# Reading a nanobody interface, swap by swap

The target is a gamma-butyrobetaine hydroxylase-like N-terminal domain-containing protein from Candidatus Lambdaproteobacteria: MARMPLQFRTKEVFYDGKVNILYQDGTLARFEYFSLRCACVCASCVDEVSGEKILDDSKVAKDIHPLDSAYVGNYGLRIHWSDGHDTGIYNFRWLRESFPHESEKVN

The starting binder is a nanobody (VHH): DVQLQESGGGSVQAGGSLTLSCTASGLVSRLVFMGWYRQAPGKERELIATILSSGIILYKDSVQGRFIITRDNTGDNTKSTVTLQMNRLKPEDTAVYYCNTGEKGSFPPTWGQGTRVTVSS

Predicted structure:
């Protein structure tokens, strides 16, 4: 069975006004807080059966930000948002492959 | 709380060098990153270089090899200093440079007031 490539494994996460994810291949991905909050896929934000989005982006504060976060295994990040929302998990591979972000090659 | 003091900006001809310094004072033992960002007129603020508490050093691609970030390990638990040596400066390096730092899970991060760097051709 193939191992997960380095570009999907993380080295470090930090918060400087954006969510920074350093992947093991040396790429830093930087994600906007508002965009991530609006992309939450938990059952409160997306209907589990239909897949339709429940969350109304216009009701998310423009100054939304994390209050706390935690790794979920080695594959994801749970963020406790300033609006009290804390039920979503952000998959590190999905973030890199499928979610808009800035990328920088770093050393 | 942590307070930042920046210094070292100024004007220089293309090809010249400048050194920026940023000293954090207060409860510095909990800081997880300390780094430099810049904002040119009409542009968004961008990450230039940062040192993580893990020891990892990150540089924006366009400055790698020209800029050197270092951290002063004096052992004083009330101060931490990060220095950015900027070499072979180009007109496109002209910007206001900001120091930024933060604690794990702490929001918002602490920003310096900024120091202007002007590189003339």
């Amino acid at each position: 069975m193939a191992r997960m490539p380095l570009q999907f494994r993380t080295k470090e996460v930090f918060y400087d006004g954006k969510v920074n994810i350093l992947y093991q291949d040396g790429t830093l991905a930087r994600f906007e807080y508002f965009s991530l909050r609006c992309a939450c896929v938990c059952a409160s934000c997306v209907d589990e059966v239909s897949g339709e989005k429940i969350l109304d982006d216009s009701k998310v504060a423009k100054d939304i930000h994390p209050l706390d976060s935690a790794y979920v295994g080695n594959y994801g990040l749970r963020i406790h948002w300033s609006d009290g929302h804390d039920t979503g998990i952000y998959n590190f591979r999905w973030l890199r492959e499928s979610f808009p972000h800035e990328s920088e090659k770093v050393n | 709380d942590v307070q930042l003091q920046e210094s070292g900006g100024g004007s220089v001809q293309a090809g010249g060098s400048l050194t920026l310094s940023c000293t954090a004072s207060g409860l510095v033992s909990r800081l997880v990153f300390m780094g430099w960002y810049r904002q040119a007129p009409g542009k968004e603020r961008e990450l230039i270089a940062t040192i993580l508490s893990s020891g990892i050093i990150l540089y924006k691609d366009s400055v790698q090899g020209r800029f050197i970030i270092t951290r002063d390990n004096t052992g004083d638990n009330t101060k931490s200093t990060v220095t950015l040596q900027m070499n072979r400066l180009k007109p496109e390096d002209t910007a206001v440079y900001y120091c930024n730092t933060g604690e794990k899970g702490s929001f918002p991060p602490t920003w310096g007031q900024g120091t202007r760097v002007t590189v003339s051709s």

The site spans a target strand carrying K11, E12, F14 and Y15, the loop at D16 and G17, and nearby L22, L28 and Y33. It also takes in H65 through S69 and the target's C-terminal stretch. The binder's CDR2 lies over the F14 area, while its CDR3 reaches toward D16 and H65.

All structures and changes in binding here come from computation, not experiment. Residues are numbered sequentially along each chain, without an antibody numbering scheme. Every swap is in the binder, and each variant is built on and compared with the incumbent, the best design so far.

## CDR2 and the surface around target F14

The first variant, I56F in CDR2, ranks worse than the start. Isoleucine rests against target K11 and L22, and phenylalanine keeps both while adding E12. New backbone hydrogen bonds form with the target's tail, but binder S54 loses its hydrogen bond to E12 and binder F33 slips off target F14. The larger ring may be nudging its neighbours out of place.

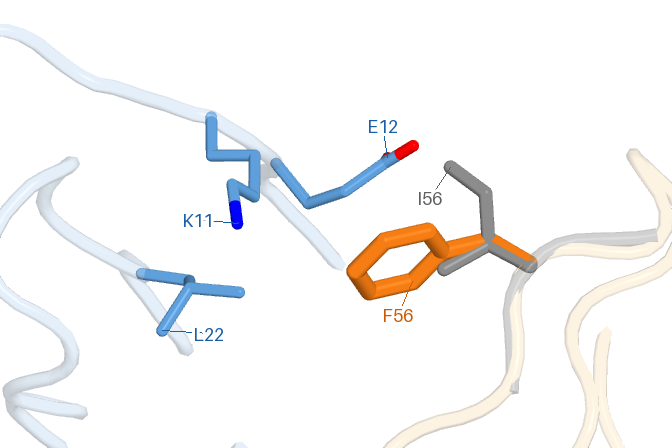
I56F near target K11, E12 and L22, with the old binder laid onto the new pose, the old side chain gray, the new one orange and target residues blue. Only one of the repeated predictions is pictured each time, with dashes for its possible hydrogen bonds; the discussion ignores those that don't recur across predictions.

Pairing L52H in CDR2 with F107Y in CDR3 makes predicted affinity fall sharply. In the incumbent, L52 covers target E12 and F14, and F107 lies against target Y33 and H65. The variant yields no reliable pose. A polar histidine could be a poor partner for the F14 ring, but this pair cannot separate the two swaps.

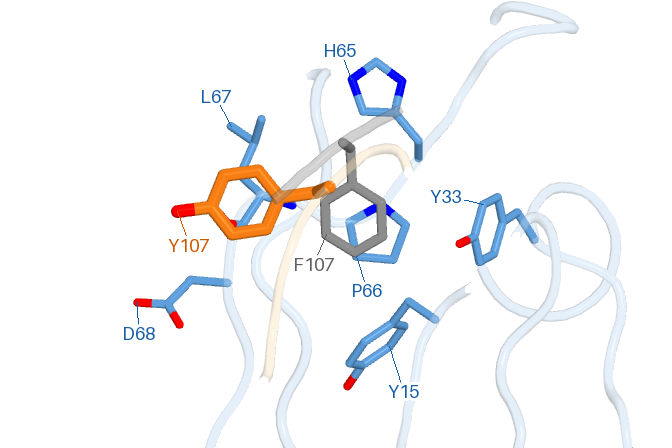
F107Y with target Y15, Y33 and H65 through D68.

T50K, also in CDR2, ranks far worse. Threonine only grazes target F14, and with lysine the complex cannot be modelled with confidence. Target D16 is nearby, but there may be too little room for a long, charged side chain beside the hydrophobic ring.

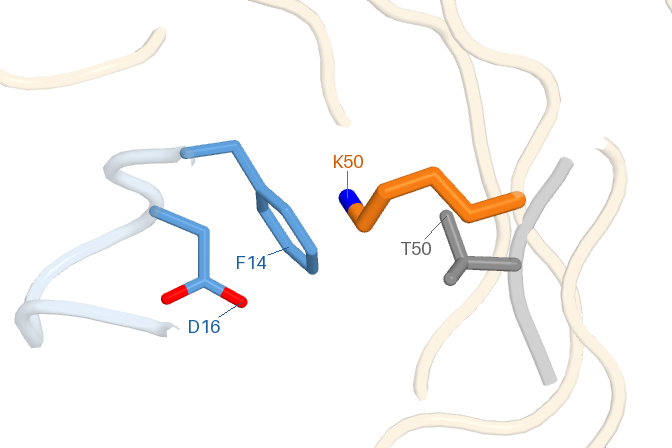
T50K with target F14 and D16.

With L52I, predicted binding is reduced. Isoleucine touches target E12 and F14 just as leucine does, yet the salt bridge from binder K60 to target E104 disappears. Branching closer to the backbone may shift how CDR2 sits, a reminder that equal size does not mean equal fit.

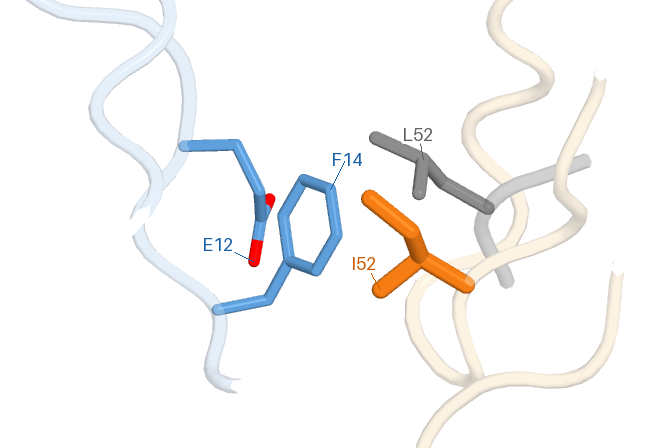
L52I with target E12 and F14.

## The hydrophobic patch and the CDR3 loop

The next variant combines L58I in CDR2 with G105N in CDR3, and it ranks better. At 58, isoleucine keeps target F14, L28 and V106 but gives up L22. At 105, a glycine that merely brushes target L67 becomes an asparagine hydrogen-bonded to D68 and S69. Binder L47 also gains target R30, and binder F107 trades target H65 for D68. The new polar contacts are a plausible source of the gain, though neither swap is tested alone here. Both carry forward.

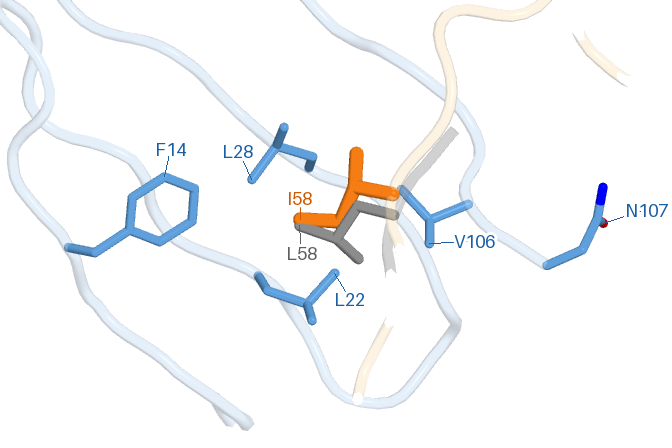
L58I with target F14, L22, L28, V106 and N107.

N100Q, at the base of CDR3, leaves predicted binding essentially unchanged. The longer amide keeps the hydrogen bond to the backbone of target D16 and adds packing there. Small losses elsewhere, including binder N105's bond to the target S69 backbone, may offset that. The incumbent keeps N100.

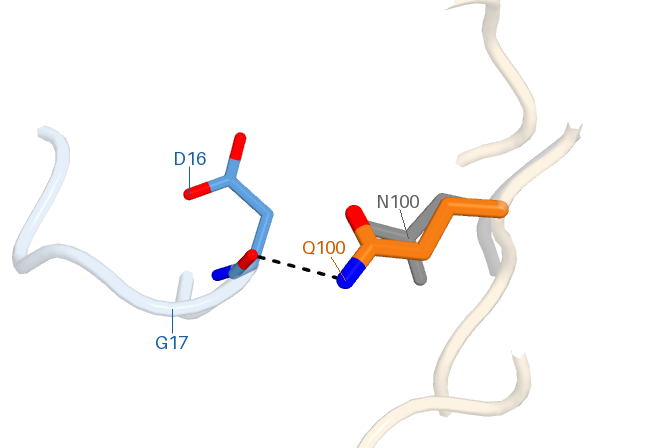
N100Q with target D16 and G17.

Predicted affinity falls steeply when L52A in CDR2 is joined by N105Q in CDR3. No dependable pose emerges. Alanine removes most of the side chain that covers target E12 and F14, while glutamine lengthens the one that reaches D68 and S69. Either could be responsible, although every variant that replaces L52 has ranked lower.

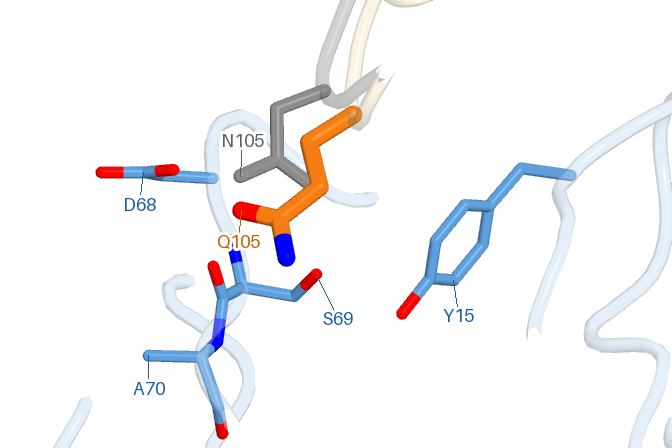
N105Q near target Y15, D68, S69 and A70, with the variant laid onto the earlier design's pose.

P108L in CDR3 improves predicted binding. Proline has no lasting contact with the target, whereas leucine leans on H65. The backbone of binder F107 now hydrogen-bonds to target Y33, and binder P109 reaches target G17, although binder N105 loses its bonds to D68 and S69. Removing proline's constraint may let the loop settle differently. This variant becomes the incumbent.

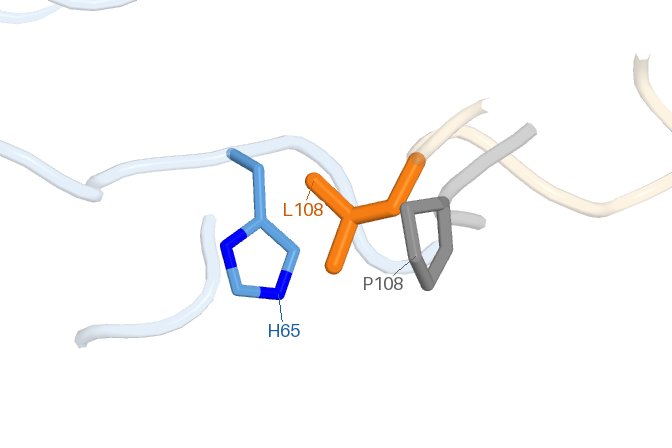
P108L with target H65.

## Aromatic side chains around target Y15

F33L in CDR1 together with F107Y in CDR3 ranks about the same. Binder F33 spans target F14, Y15 and D16, while the smaller leucine holds only F14. Binder F107 by now lies along target Y15 and P66 through S69. Tyrosine keeps most of that packing and adds hydrogen bonds to S69. A loss and a gain might be cancelling, or both swaps might be neutral.

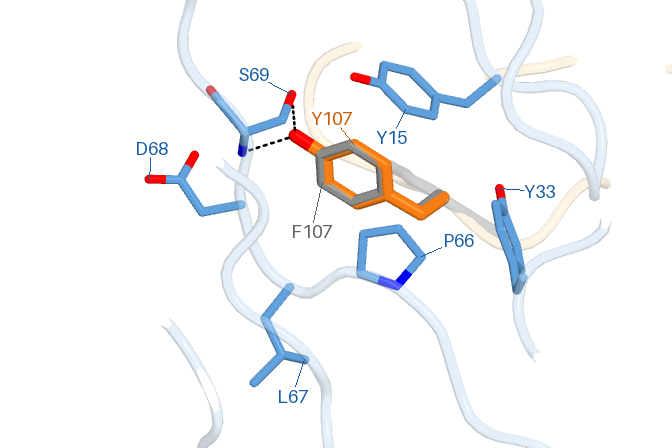
F107Y, from the variant that includes F33L, with target Y15, Y33 and P66 through S69.

On its own, F107Y leaves predicted affinity level. The backbone bond to target Y33 survives, and the added hydroxyl again provides hydrogen bonds to S69. These may do little more than replace bonds to water. The result also points to L52H as the likelier trouble in the earlier pair, though that pair was built on a different incumbent.

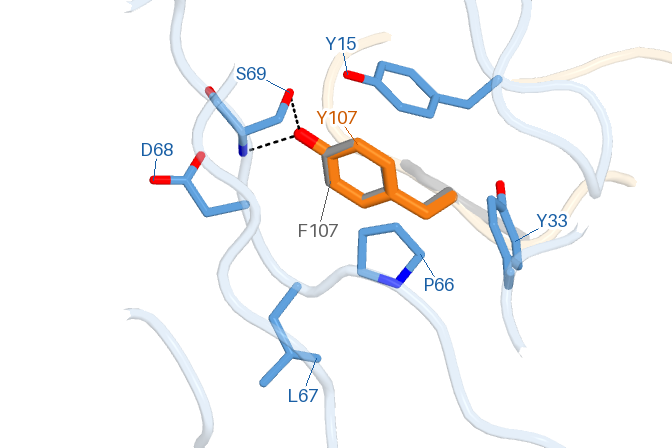
F107Y alone, with target Y15, Y33 and P66 through S69.

Combining G102L with F107Y, both in CDR3, ranks worse. Glycine has no steady partner, and leucine gains target Y15, while tyrosine makes its familiar bonds to S69. Across the interface, binder F33 loses target F14, binder L47 moves from target R30 to F14, and binder I58 loses target L28. Since F107Y alone is neutral, G102L is the likely cause, perhaps because its bulk displaces the binder.

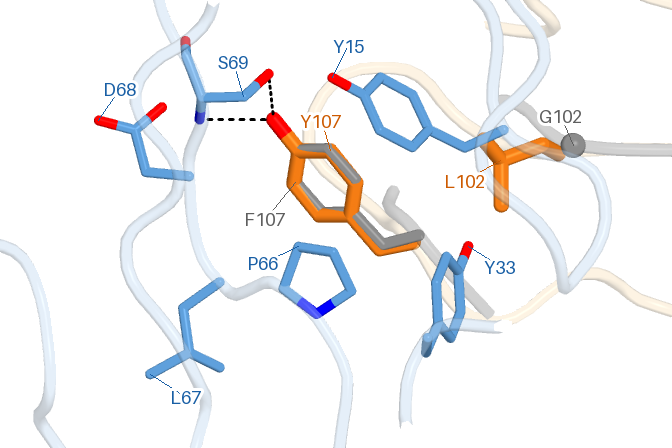
G102L and F107Y with target Y15, Y33 and P66 through S69.

For N105G with F107Y, predicted binding is unchanged. Neither asparagine nor glycine at 105 holds a steady contact in this version of CDR3, and tyrosine once more bonds to target S69. The asparagine appears dispensable here, which fits the loss of its hydrogen bonds after P108L.

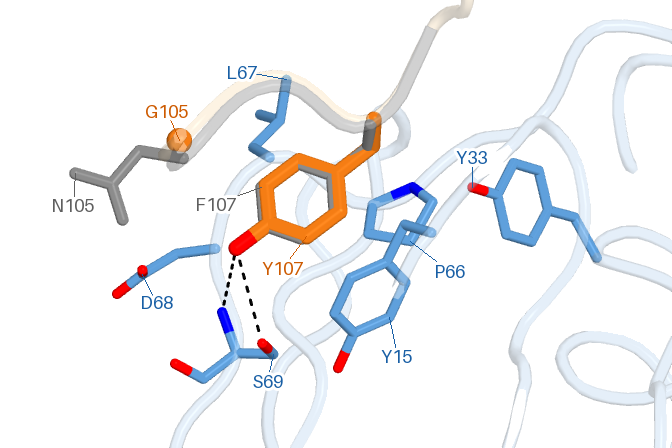
N105G and F107Y with target Y15, Y33 and P66 through S69.

## CDR1 and the wider contact surface

F33L by itself ranks level with the incumbent. Phenylalanine's packing on target F14, Y15 and D16 fades to glancing contact with leucine. Binder I56 picks up target E12, and binder I58 lets go of target L28. The ring apparently matters less than its contacts suggest, and they do not explain why.

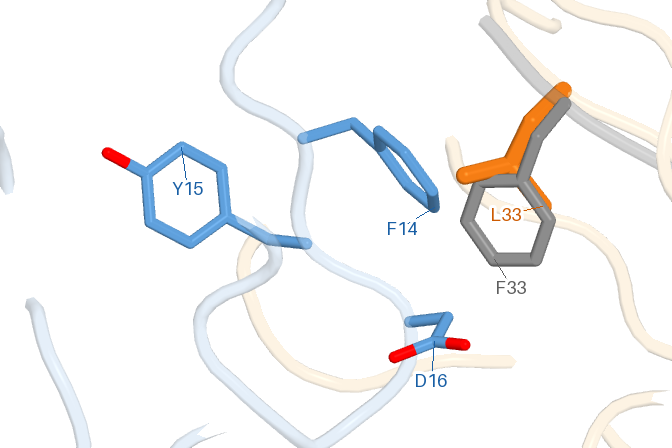
F33L with target F14, Y15 and D16.

Swapping the binder's CDR1 arginine, R30S, makes no real difference to predicted affinity. Neither side chain engages the target consistently, so removing this charge disturbs no contact.

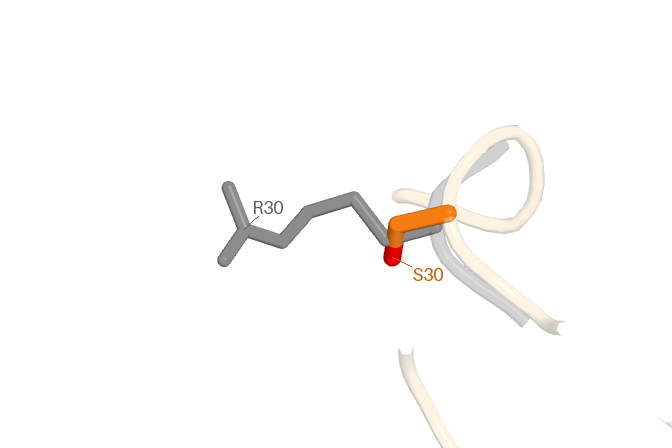
R30S, with no target residue close enough to be drawn.

L108Q in CDR3 also ranks about the same. Glutamine retains leucine's packing on target H65 and adds a hydrogen bond to it. The position evidently accepts a polar side chain, so the gain from P108L may reflect losing proline or reaching H65 more than hydrophobicity.

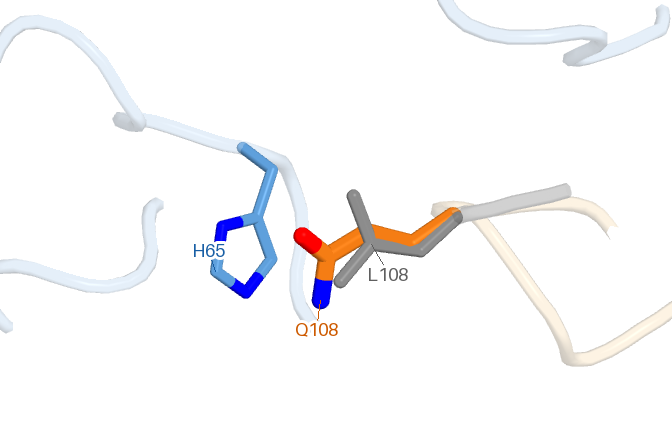
L108Q with target H65.

Reverting CDR2 with I58L leaves predicted binding where it is. Leucine regains target L22 and keeps F14, L28 and V106, so either isomer seems to suit this hydrophobic patch. That hints that G105N drove the earlier joint gain, although CDR3 has changed since. I58 stays.

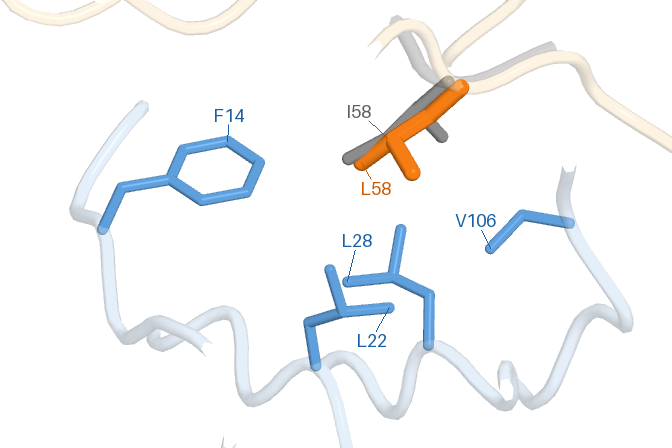
I58L with target F14, L22, L28 and V106.

## Positions 107, 54 and 58

With F107G in CDR3, predicted affinity rises. The ring's packing on target Y15 and P66 through S69 is gone, but the backbone bond to target Y33 remains, and a new one joins the binder's backbone to that of target P66. Binder N105 returns to target D68 and hydrogen-bonds to S69. Glycine probably lets the loop approach more closely than either aromatic residue allows. The swap carries forward.

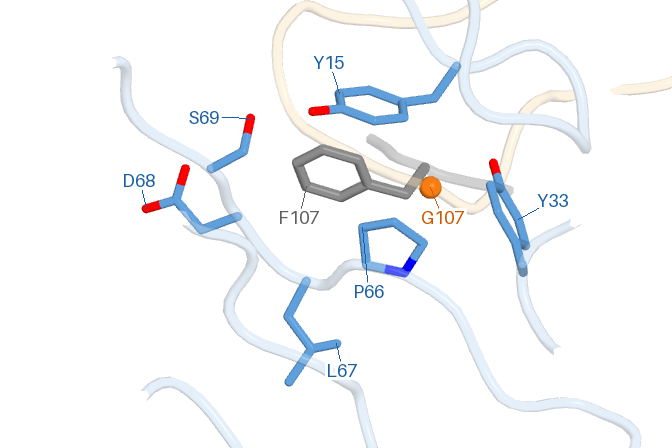
F107G with target Y15, Y33 and P66 through S69.

S54K in CDR2 ranks on a par with the new incumbent. Serine's hydrogen bond to target E12 gives way to packing and a salt bridge with the same residue. The cost of restraining a flexible lysine, or the nearby positive charge of target K11, may cancel the benefit. S54 remains.

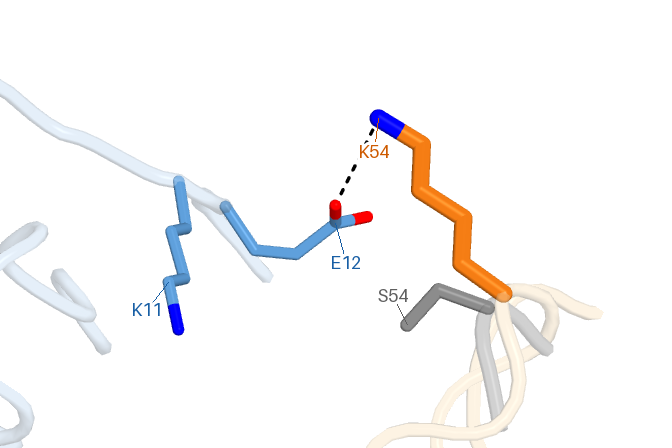
S54K with target K11 and E12.

Under I58R in CDR2, predicted binding is greatly reduced. Isoleucine nestles among target F14, L28 and V106, whereas arginine abandons them and only hydrogen-bonds to the backbone of target G26. A long, charged side chain seems unable to fill the patch that leucine and isoleucine both occupy.

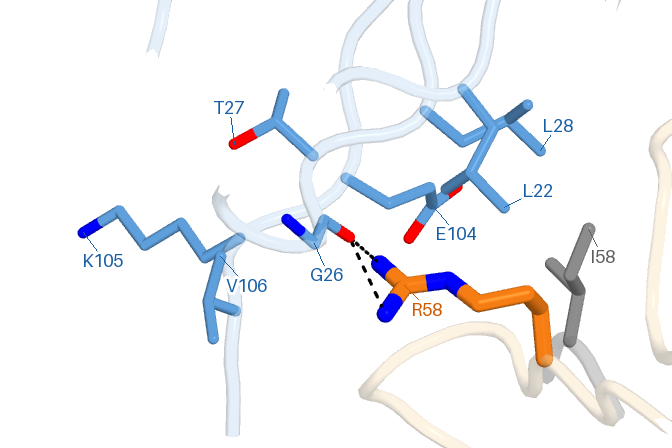
I58R with target L22, G26 through L28 and E104 through V106.

## What this target wants

The best design overall carries L58I, G105N, F107G and P108L. It ranks far better than the start, and its interface is predicted with confidence.

Its sequence is: DVQLQESGGGSVQAGGSLTLSCTASGLVSRLVFMGWYRQAPGKERELIATILSSGIIIYKDSVQGRFIITRDNTGDNTKSTVTLQMNRLKPEDTAVYYCNTGEKNSGLPTWGQGTRVTVSS

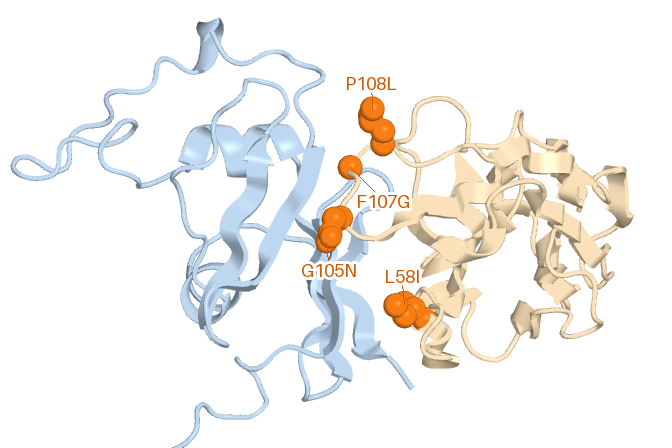
The final complex, with the target pale blue, the binder pale orange and side chains that differ from the start shown as orange spheres.

The predictions favor aliphatic cover from CDR2 around target F14: leucine at binder position 52, isoleucine at 56, and either at 58. Polar contacts border that patch, with binder S54 on target E12, binder K60 on target E104, and binder Y37 and N100 on target D16. Of these, 54 tolerates lysine and 100 tolerates glutamine.

In CDR3, they favor a loop that can bring its backbone up to target Y33 and P66. That means glycine at 107, leucine or glutamine in place of proline at 108 to meet target H65, and probably asparagine at 105 for target D68 and S69.

They disfavor long, positively charged side chains at binder positions 50 and 58, replacing L52, and extra bulk at 56 or, apparently, 102. An added hydrogen bond or salt bridge often leaves predicted affinity unchanged, so judge each swap by what it does to the rest of the interface as well.